Nanobody design against molybdopterin synthase sulfur carrier subunit

The target was a bacterial molybdopterin synthase sulfur carrier subunit.

Target sequence: MIAVRFFASLRDAVGTAGLDLGSSRMPADLDGLLCVLRERLDGEAYAAITGASVRIAVNQTLVEGNAALTAGDEVAFLPPVSGG

Starting nanobody, numbered sequentially along the chain: QVQLQESGGGLVQAGGSLRLSCAASGSISSDNIMGWYRQAPGKQRELLASIDDKDFEIYADSVKDRFTISRDNAKNTVYLQINSLKPEDTAVYYCNSRDPRSRDDEDNYWGQGTQVTVSS

Predicted structure:
């Protein structure tokens, strides 16, 4: 199982605070996860979570680029911090 | 062209269970993604679960241990088993079918919804 979490304004854009992906066909990396989310979310929700200022964390660690995923990982989508 | 009809809702006491059904009629692409949503009065419609043509399921975190999506291809029907119901689960539950290749809402099909009411 891969746990996906959406924070702050992204929760409203997606319509949920999180999604859990089943274990039989878990994505192997972030690119694969994004393909799944593209298929399952409507266009506005997907655009919101893939915005240029959105950050992604795997197991509470910010990542850049395509990170590998394993069962039990948590992937968080974080909107930009307001202010300074 | 595609019609979705939900059934199985009703009034149930907290802790109870219901099995919701969504029968599809008309021409539906075999690779469409089927999903269940709910909407309570004054709230946003919420994705609960979806299942693709290879039976890959996803669940909203809020319901993952209590709700199970499944389908019967021979009957063109998708199910949502909803267990351990709480008063906050009270809502209209909707079935949805969408083309995974489409990026706009015009290719989404929605049922009319079935009311689930959970009393304490």
């Amino acid at each position: 199982m891969i746990a996906v979490r959406f924070f702050a304004s992204l929760r409203d854009a997606v319509g949920t605070a999180g999604l859990d992906l089943g274990s039989s066909r878990m994505p192997a990396d972030l690119d694969g996860l994004l393909c799944v989310l593209r298929e399952r979310l409507d266009g506005e929700a997907y655009a919101a979570i893939t915005g240029a200022s959105v950050r992604i964390a795997v197991n509470q660690t910010l990542v850049e680029g395509n990170a590998a995923l394993t069962a039990g990982d948590e992937v968080a989508f974080l909107p930009p911090v307001s202010g300074g | 062209q595609v019609q979705l009809q939900e059934s199985g809702g009703g009034l149930v006491q907290a802790g109870g269970s219901l099995r919701l059904s969504c029968a599809a009629s008309g021409s539906i692409s075999s690779d469409n993604i089927m999903g269940w949503y709910r909407q309570a009065p004054g709230k946003q419609r919420e994705l609960l679960a979806s299942i693709d043509d290879k039976d890959f399921e996803i669940y909203a975190d809020s319901v993952k241990d209590r709700f199970t999506i499944s389908r019967d291809n021979a009957k063109n029907t998708v199910y949502l088993q909803i267990n351990s119901l709480k008063p906050e689960d009270t809502a209209v539950y909707y079935c949805n079918s969408r083309d995974p290749r489409s990026r706009d809402d015009e290719d989404n099909y929605w049922g009319q919804g079935t009311q689930v009411t959970v009393s304490s």

None of these binders was made or tested; all structures and binding effects are predictions.

The first design was I51Y/E57M, both in CDR2. I51 had only grazed target R40, while E57 shared a backbone hydrogen bond with target G22. The predicted interface was far worse than that of the starting nanobody, which remained the working design. No reliable pose emerged, leaving the cause unclear.

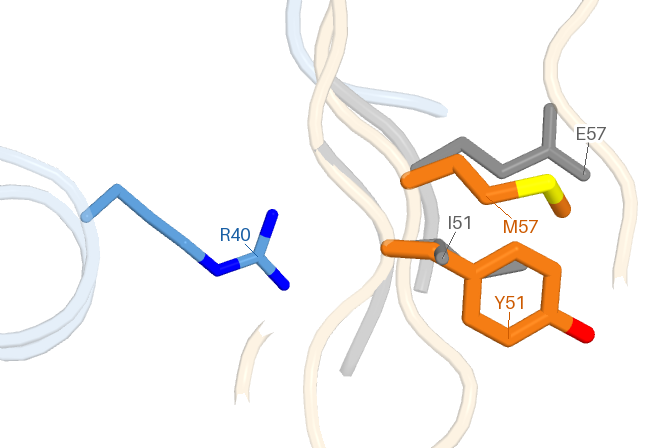
I51Y/E57M overlaid near target R40, with old side chains gray, new ones orange and target residues blue. Dashes in these pictures mark polar contacts in a single prediction; the text counts only contacts that most of the models share.

In F56T/Y59H, also in CDR2, F56 had packed against target L21, G22, R25 and V36, and Y59 had paired backbones with target D20. These mutations weakened predicted binding. Backbone hydrogen bonds survived at both positions, but T56 lost all the ring's packing, the likeliest cost.

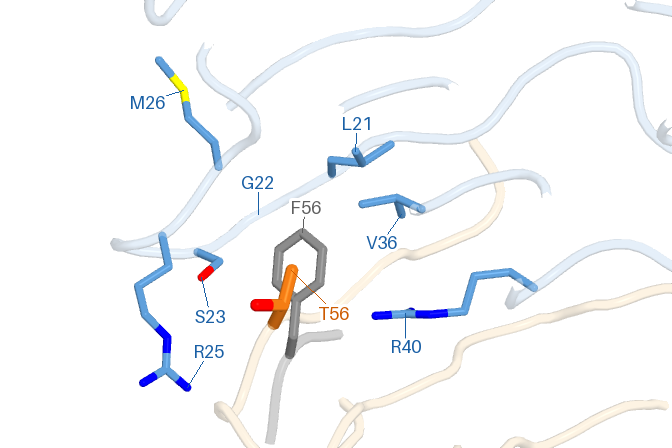
F56T with target L21, G22, R25, V36 and R40.

I33F/K54W enlarged I33 in CDR1, which lay against target E39 and R40, and K54 in CDR2, which lay against target R25. This binder was expected to bind far less avidly than the working design. It had no convincing pose; one or both rings may have been too bulky.

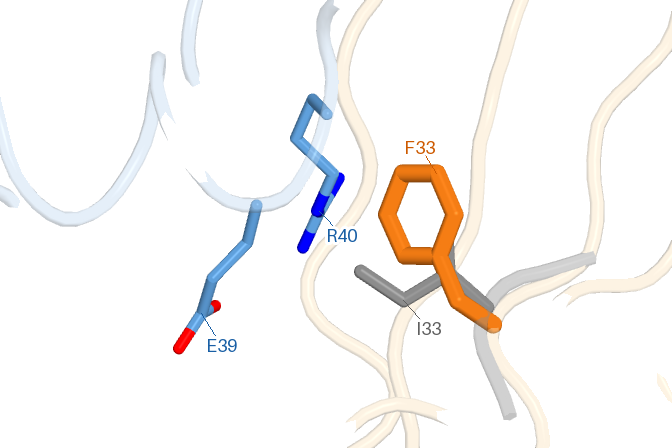
I33F overlaid near target E39 and R40.

F56Y/Y59V/E106A changed the ring beside target G22, the residue paired with target D20, and a CDR3 glutamate without lasting target contact. Bearing these substitutions, the binder was predicted to bind more strongly, and it became the working design. Y56 added a hydrogen bond to the target G22 backbone, plausibly through its hydroxyl, and traded packing on target L21 for M26. V59 kept the backbone pairing and A106 made no steady contact. The new bond may explain the gain, though it was not isolated.

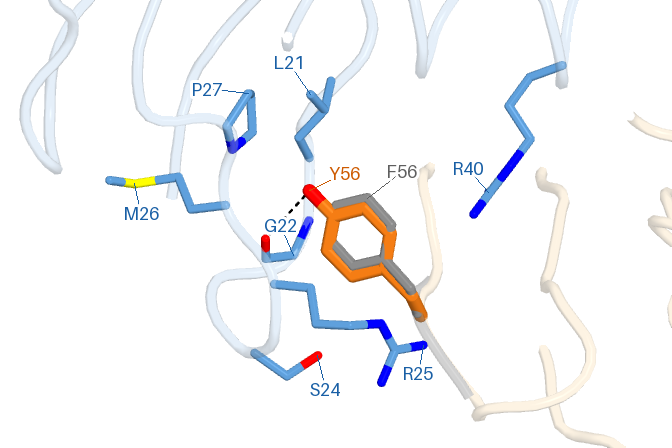
F56Y with target G22, R25, M26 and R40.

S50E/N108D replaced a CDR2 serine hydrogen-bonded to target R40 and a CDR3 asparagine with no steady contact. The modelled interface was much poorer than the working design's. The nanobody moved, with E50 brushing target F7, L78 and V81 and D108 bonding to target S82. Despite its complementary charge, glutamate may have been too long to fit beside target R40.

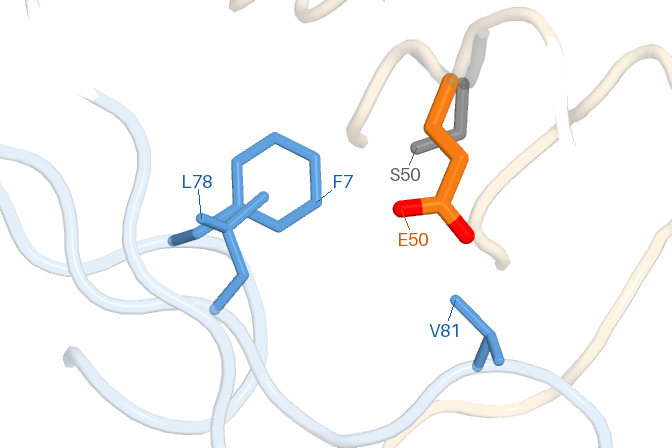
S50E superimposed near target F7, L78 and V81.

Next came D52Q/E57H/N108R. D52 in CDR2 formed salt bridges with target R25 and R40, E57 bonded to the target G22 backbone, and N108 was free. Predicted binding was greatly weakened, with no dependable pose. Removing two acids and adding an arginine probably suited this arginine-rich surface poorly.

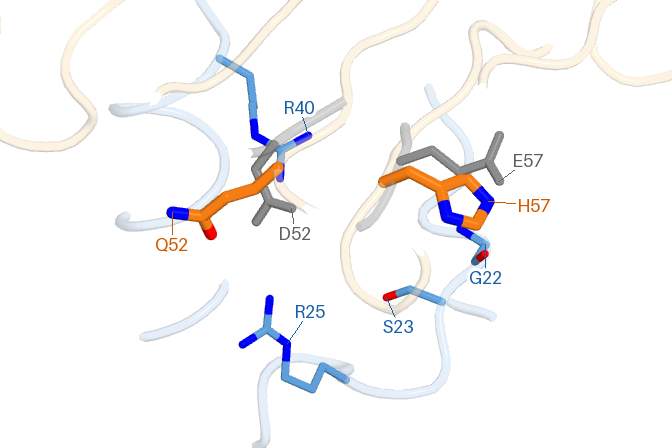
D52Q/E57H with target G22, R25 and R40.

I33V/I58V trimmed two isoleucines: I33 touched target R40, and I58 in CDR2 touched target L19, L21 and R40. The binder was expected to bind more avidly and became the working design. V58 kept the same partners, while V33 only skimmed target E39 and R40. The contacts did not explain the gain.

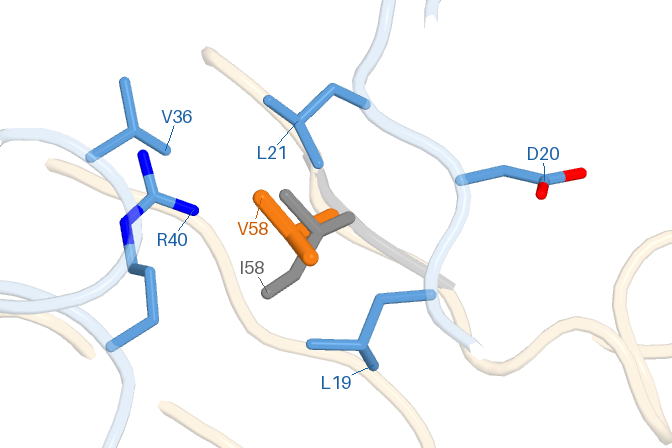
I58V with target L19, L21 and R40.

D52L/P100S altered the aspartate bridging target R25 and R40, and a CDR3 proline resting on target E39. With these substitutions, predicted binding was far weaker. The pose changed, placing L52 on target F7 and L78 and S100 by target A8 and S9. Leucine cannot form salt bridges, which may have released the original site.

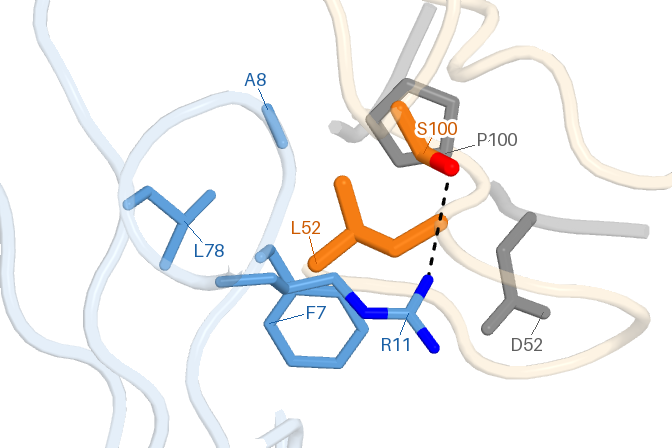
D52L/P100S superimposed near target F7, A8 and L78.

In S50A/Y56M, S50 had hydrogen-bonded to target R40, and Y56 had packed on target G22, R25 and V36. The computed interface was far worse than the working design's. The binder again shifted, bringing both new residues near target F7. Losing the serine hydroxyl and the aromatic ring together probably left the original site too little to hold.

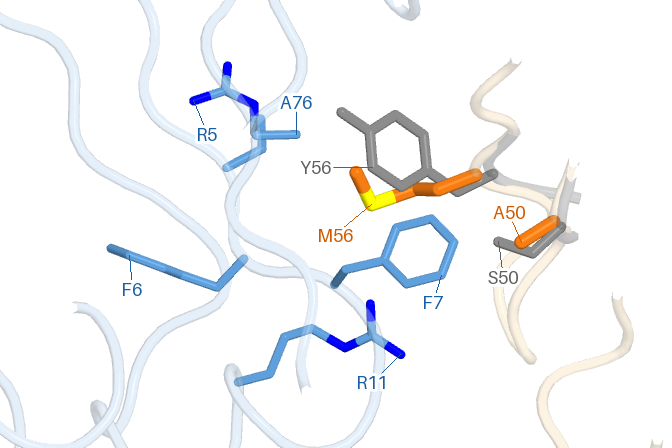
S50A/Y56M superimposed near target R5 and F7.

Y56H/D105E changed the same tyrosine and a CDR3 aspartate bonded to the target G43 backbone. Introducing them sharply weakened predicted binding. H56 kept its backbone bond to target R40 but packed only on R25, E105 had no steady contact, and binder K54 lost hold of target R25. The smaller, more polar ring seemed to cover the site poorly, although D105E may have contributed.

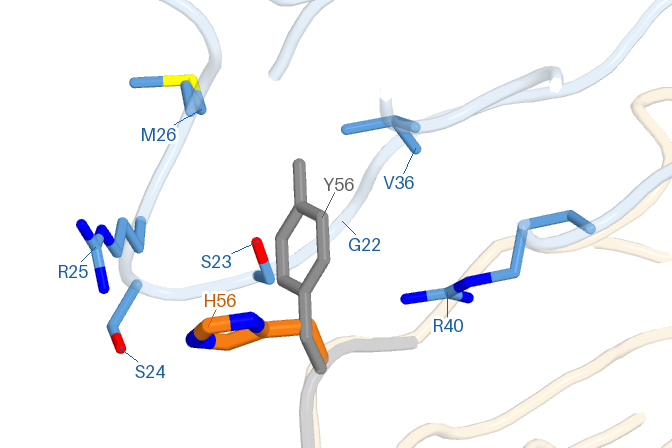
Y56H with target G22, R25, V36 and R40.

Y56W/R98K enlarged the ring on target G22, R25 and V36 and replaced a CDR3 arginine bonded to the target L41 backbone. This binder was predicted to bind more avidly and was carried forward as the working design. W56 kept the hydrogen bond to target G22, presumably through its indole NH, and also reached target L21 and P27. K98 packed on target R40 and L41 and formed a salt bridge with D42, while binder D105 gained a bond to the target E44 backbone. Either mutation could have supplied the gain.

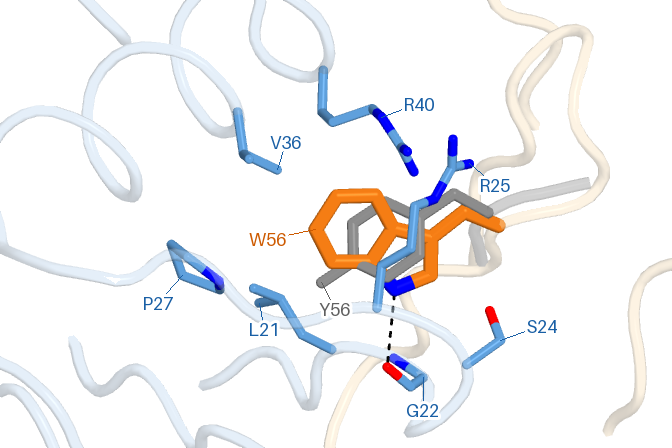
Y56W with target L21, G22, R25, P27 and V36.

K54I/P100L/R103Y put hydrophobic residues where K54 touched target R25, P100 touched target E39, and R103 in CDR3 touched target R38 and Y46. The binder was modelled as binding much less strongly. I54 and L100 kept their partners, but Y103 lost target Y46, and binder K98 stopped packing on target R40 and L41. Replacing the rigid proline may have reshaped CDR3.

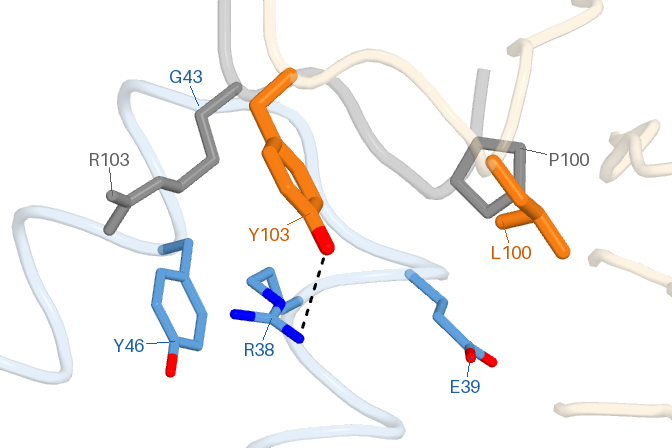
P100L/R103Y with target R38, E39 and Y46.

In V33L/D52S/P100R, V33 had packed on target R40, D52 had formed a salt bridge with it, and P100 had rested on target E39. The predicted interface was far poorer than the working design's. R100 gained a salt bridge with target E39 and L33 still touched R40, but S52 barely reached it. Framework Q44 and L47 also lost contacts with target D12, G15 and L19. The new ion pair apparently could not offset these losses.

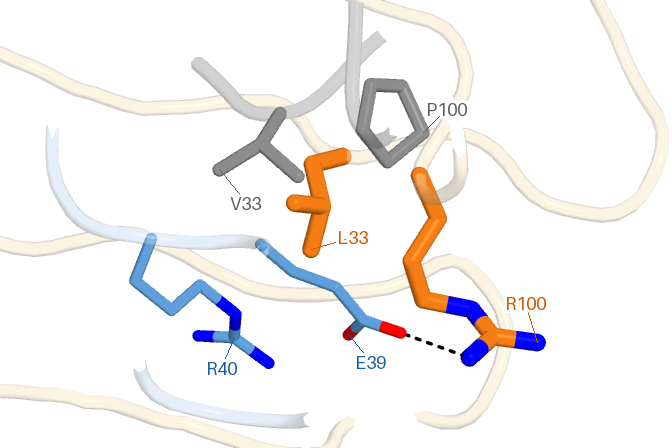
V33L/P100R with target E39 and R40.

V33Q/K98L/P100T changed three residues that together contacted the target stretch from E39 to D42. Predicted binding fell steeply. The nanobody relocated, with Q33 and T100 on target A8 and L98 close to target P79 and V81. Losing the lysine's salt bridge to target D42 was one plausible cause.

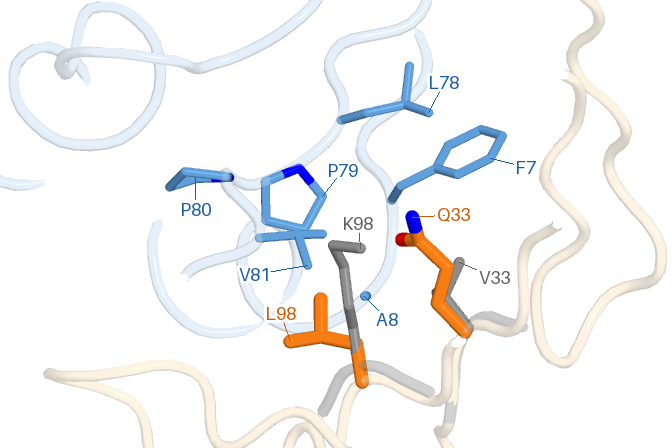
V33Q/K98L superimposed near target A8, P79 and V81.

S50G/V59I/K98H involved the serine bonded to target R40, the valine paired with target D20, and the lysine bridging target D42. The binder was expected to bind far less avidly, and no trustworthy pose was found. Glycine lacks the hydroxyl and histidine is mostly uncharged, so two polar anchors may have gone at once.

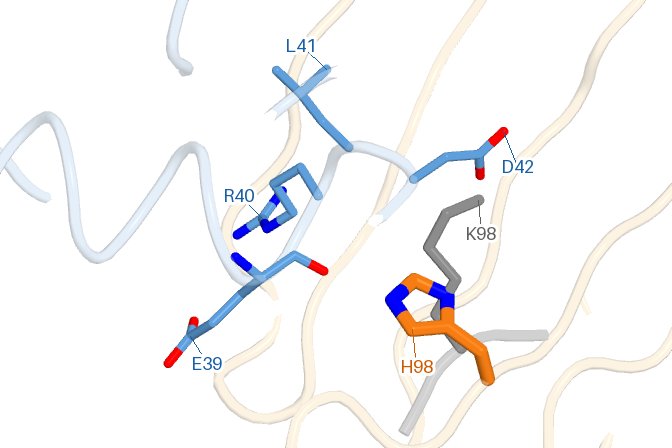
K98H overlaid near target R40, L41 and D42.

V33I/W56F restored two starting residues, in place of the valine on target R40 and the tryptophan spanning target L21, G22, R25, P27 and V36. Bearing them, the binder was predicted to bind less strongly. I33 added contact with target E39, but F56 lost target P27 and the hydrogen bond to G22. This supported the value of a hydrogen-bond donor on a large ring, without isolating it.

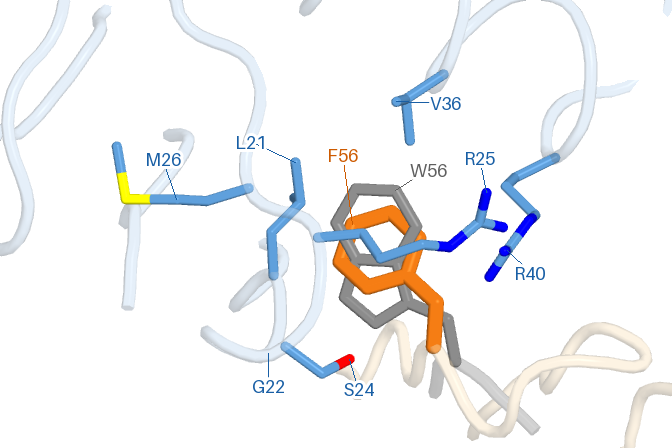
W56F with target L21, G22, R25 and V36.

D52V/K98R replaced the residues forming salt bridges with target R40 and D42, respectively. The computed interface was far worse, without a credible pose. Since R98 had been compatible with this site in earlier designs, loss of the acid at 52 was the likelier cause.

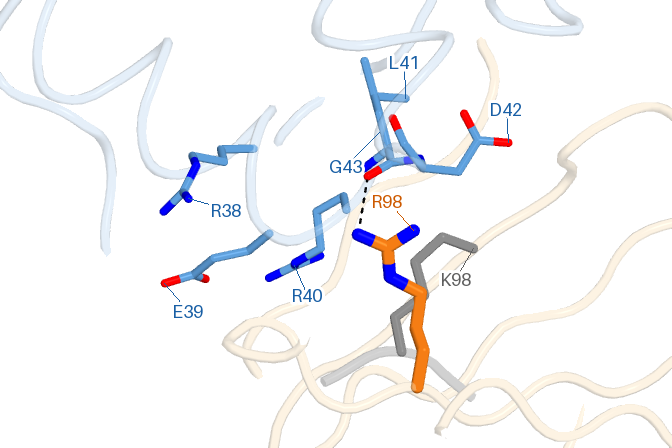
K98R with target R40, L41 and D42.

S50Q/W56A lengthened the serine bonded to target R40 and removed the indole lying between target L21 and P27. Predicted binding was greatly reduced. Q50 packed on target R40 and bonded to its backbone, while A56 kept only its own backbone bond to that residue. The lost aromatic packing probably mattered, though S50Q may have shared the blame.

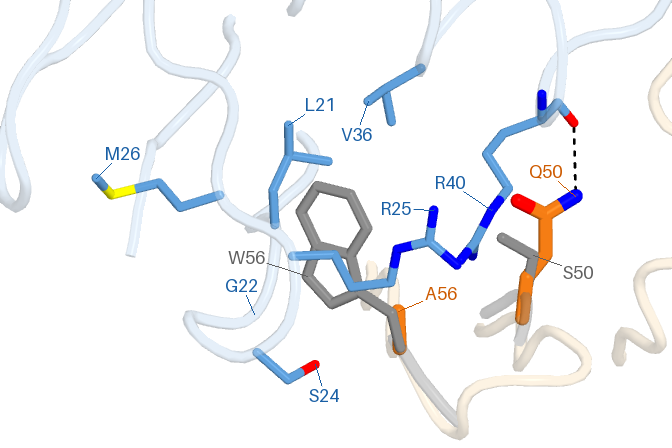
S50Q/W56A with target L21, R25, V36 and R40.

W56E/P100N put polar residues in place of that indole and the proline on target E39. The binder was expected to bind much less avidly. E56 hydrogen-bonded to target S24 and the R25 backbone but lost target L21, P27 and V36, and N100 hardly touched target E39. Polar bonds seemed a poor substitute for covering a hydrophobic patch.

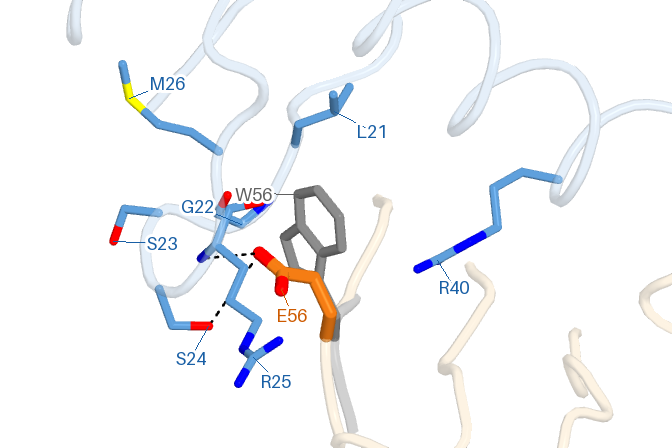
W56E with target L21, S24, R25 and R40.

The best design overall carried I33V/F56W/I58V/Y59V/R98K/E106A. It had a confidently modelled interface and was predicted to bind far better than the starting nanobody.

Final sequence: QVQLQESGGGLVQAGGSLRLSCAASGSISSDNVMGWYRQAPGKQRELLASIDDKDWEVVADSVKDRFTISRDNAKNTVYLQINSLKPEDTAVYYCNSKDPRSRDDADNYWGQGTQVTVSS

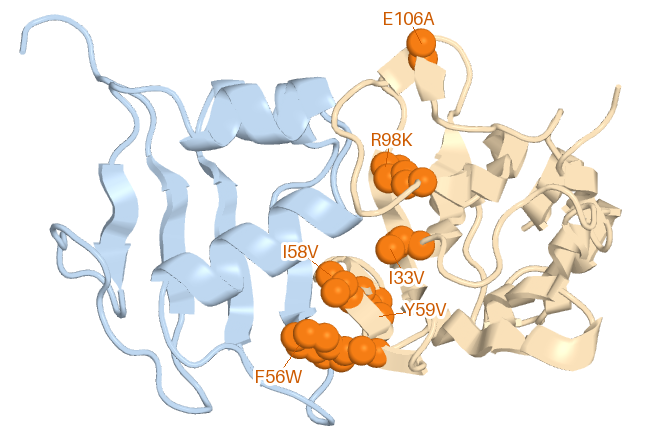
The final complex, with the target pale blue, the binder pale orange and mutated side chains as orange spheres.

The predictions favored a binder that surrounded target R40, using a small hydroxyl at binder position 50, aspartate at 52, and compact hydrophobic residues at 33 and 58. Position 56 suited a large aromatic with a hydrogen-bond donor, tyrosine or tryptophan, covering the target's L21, P27 and V36 patch and bonding to G22. Binder residues 57, 59 and 61 held target G22, D20 and G18 through backbone bonds. In CDR3, the best design used lysine at 98 opposite target D42, along with P100, R103 and D105.

The predictions argued against replacing S50, D52 or P100, putting smaller or nonaromatic residues at 56, or removing the positive charge at 98. Every design combined mutations, so these preferences are inferred from recurring patterns.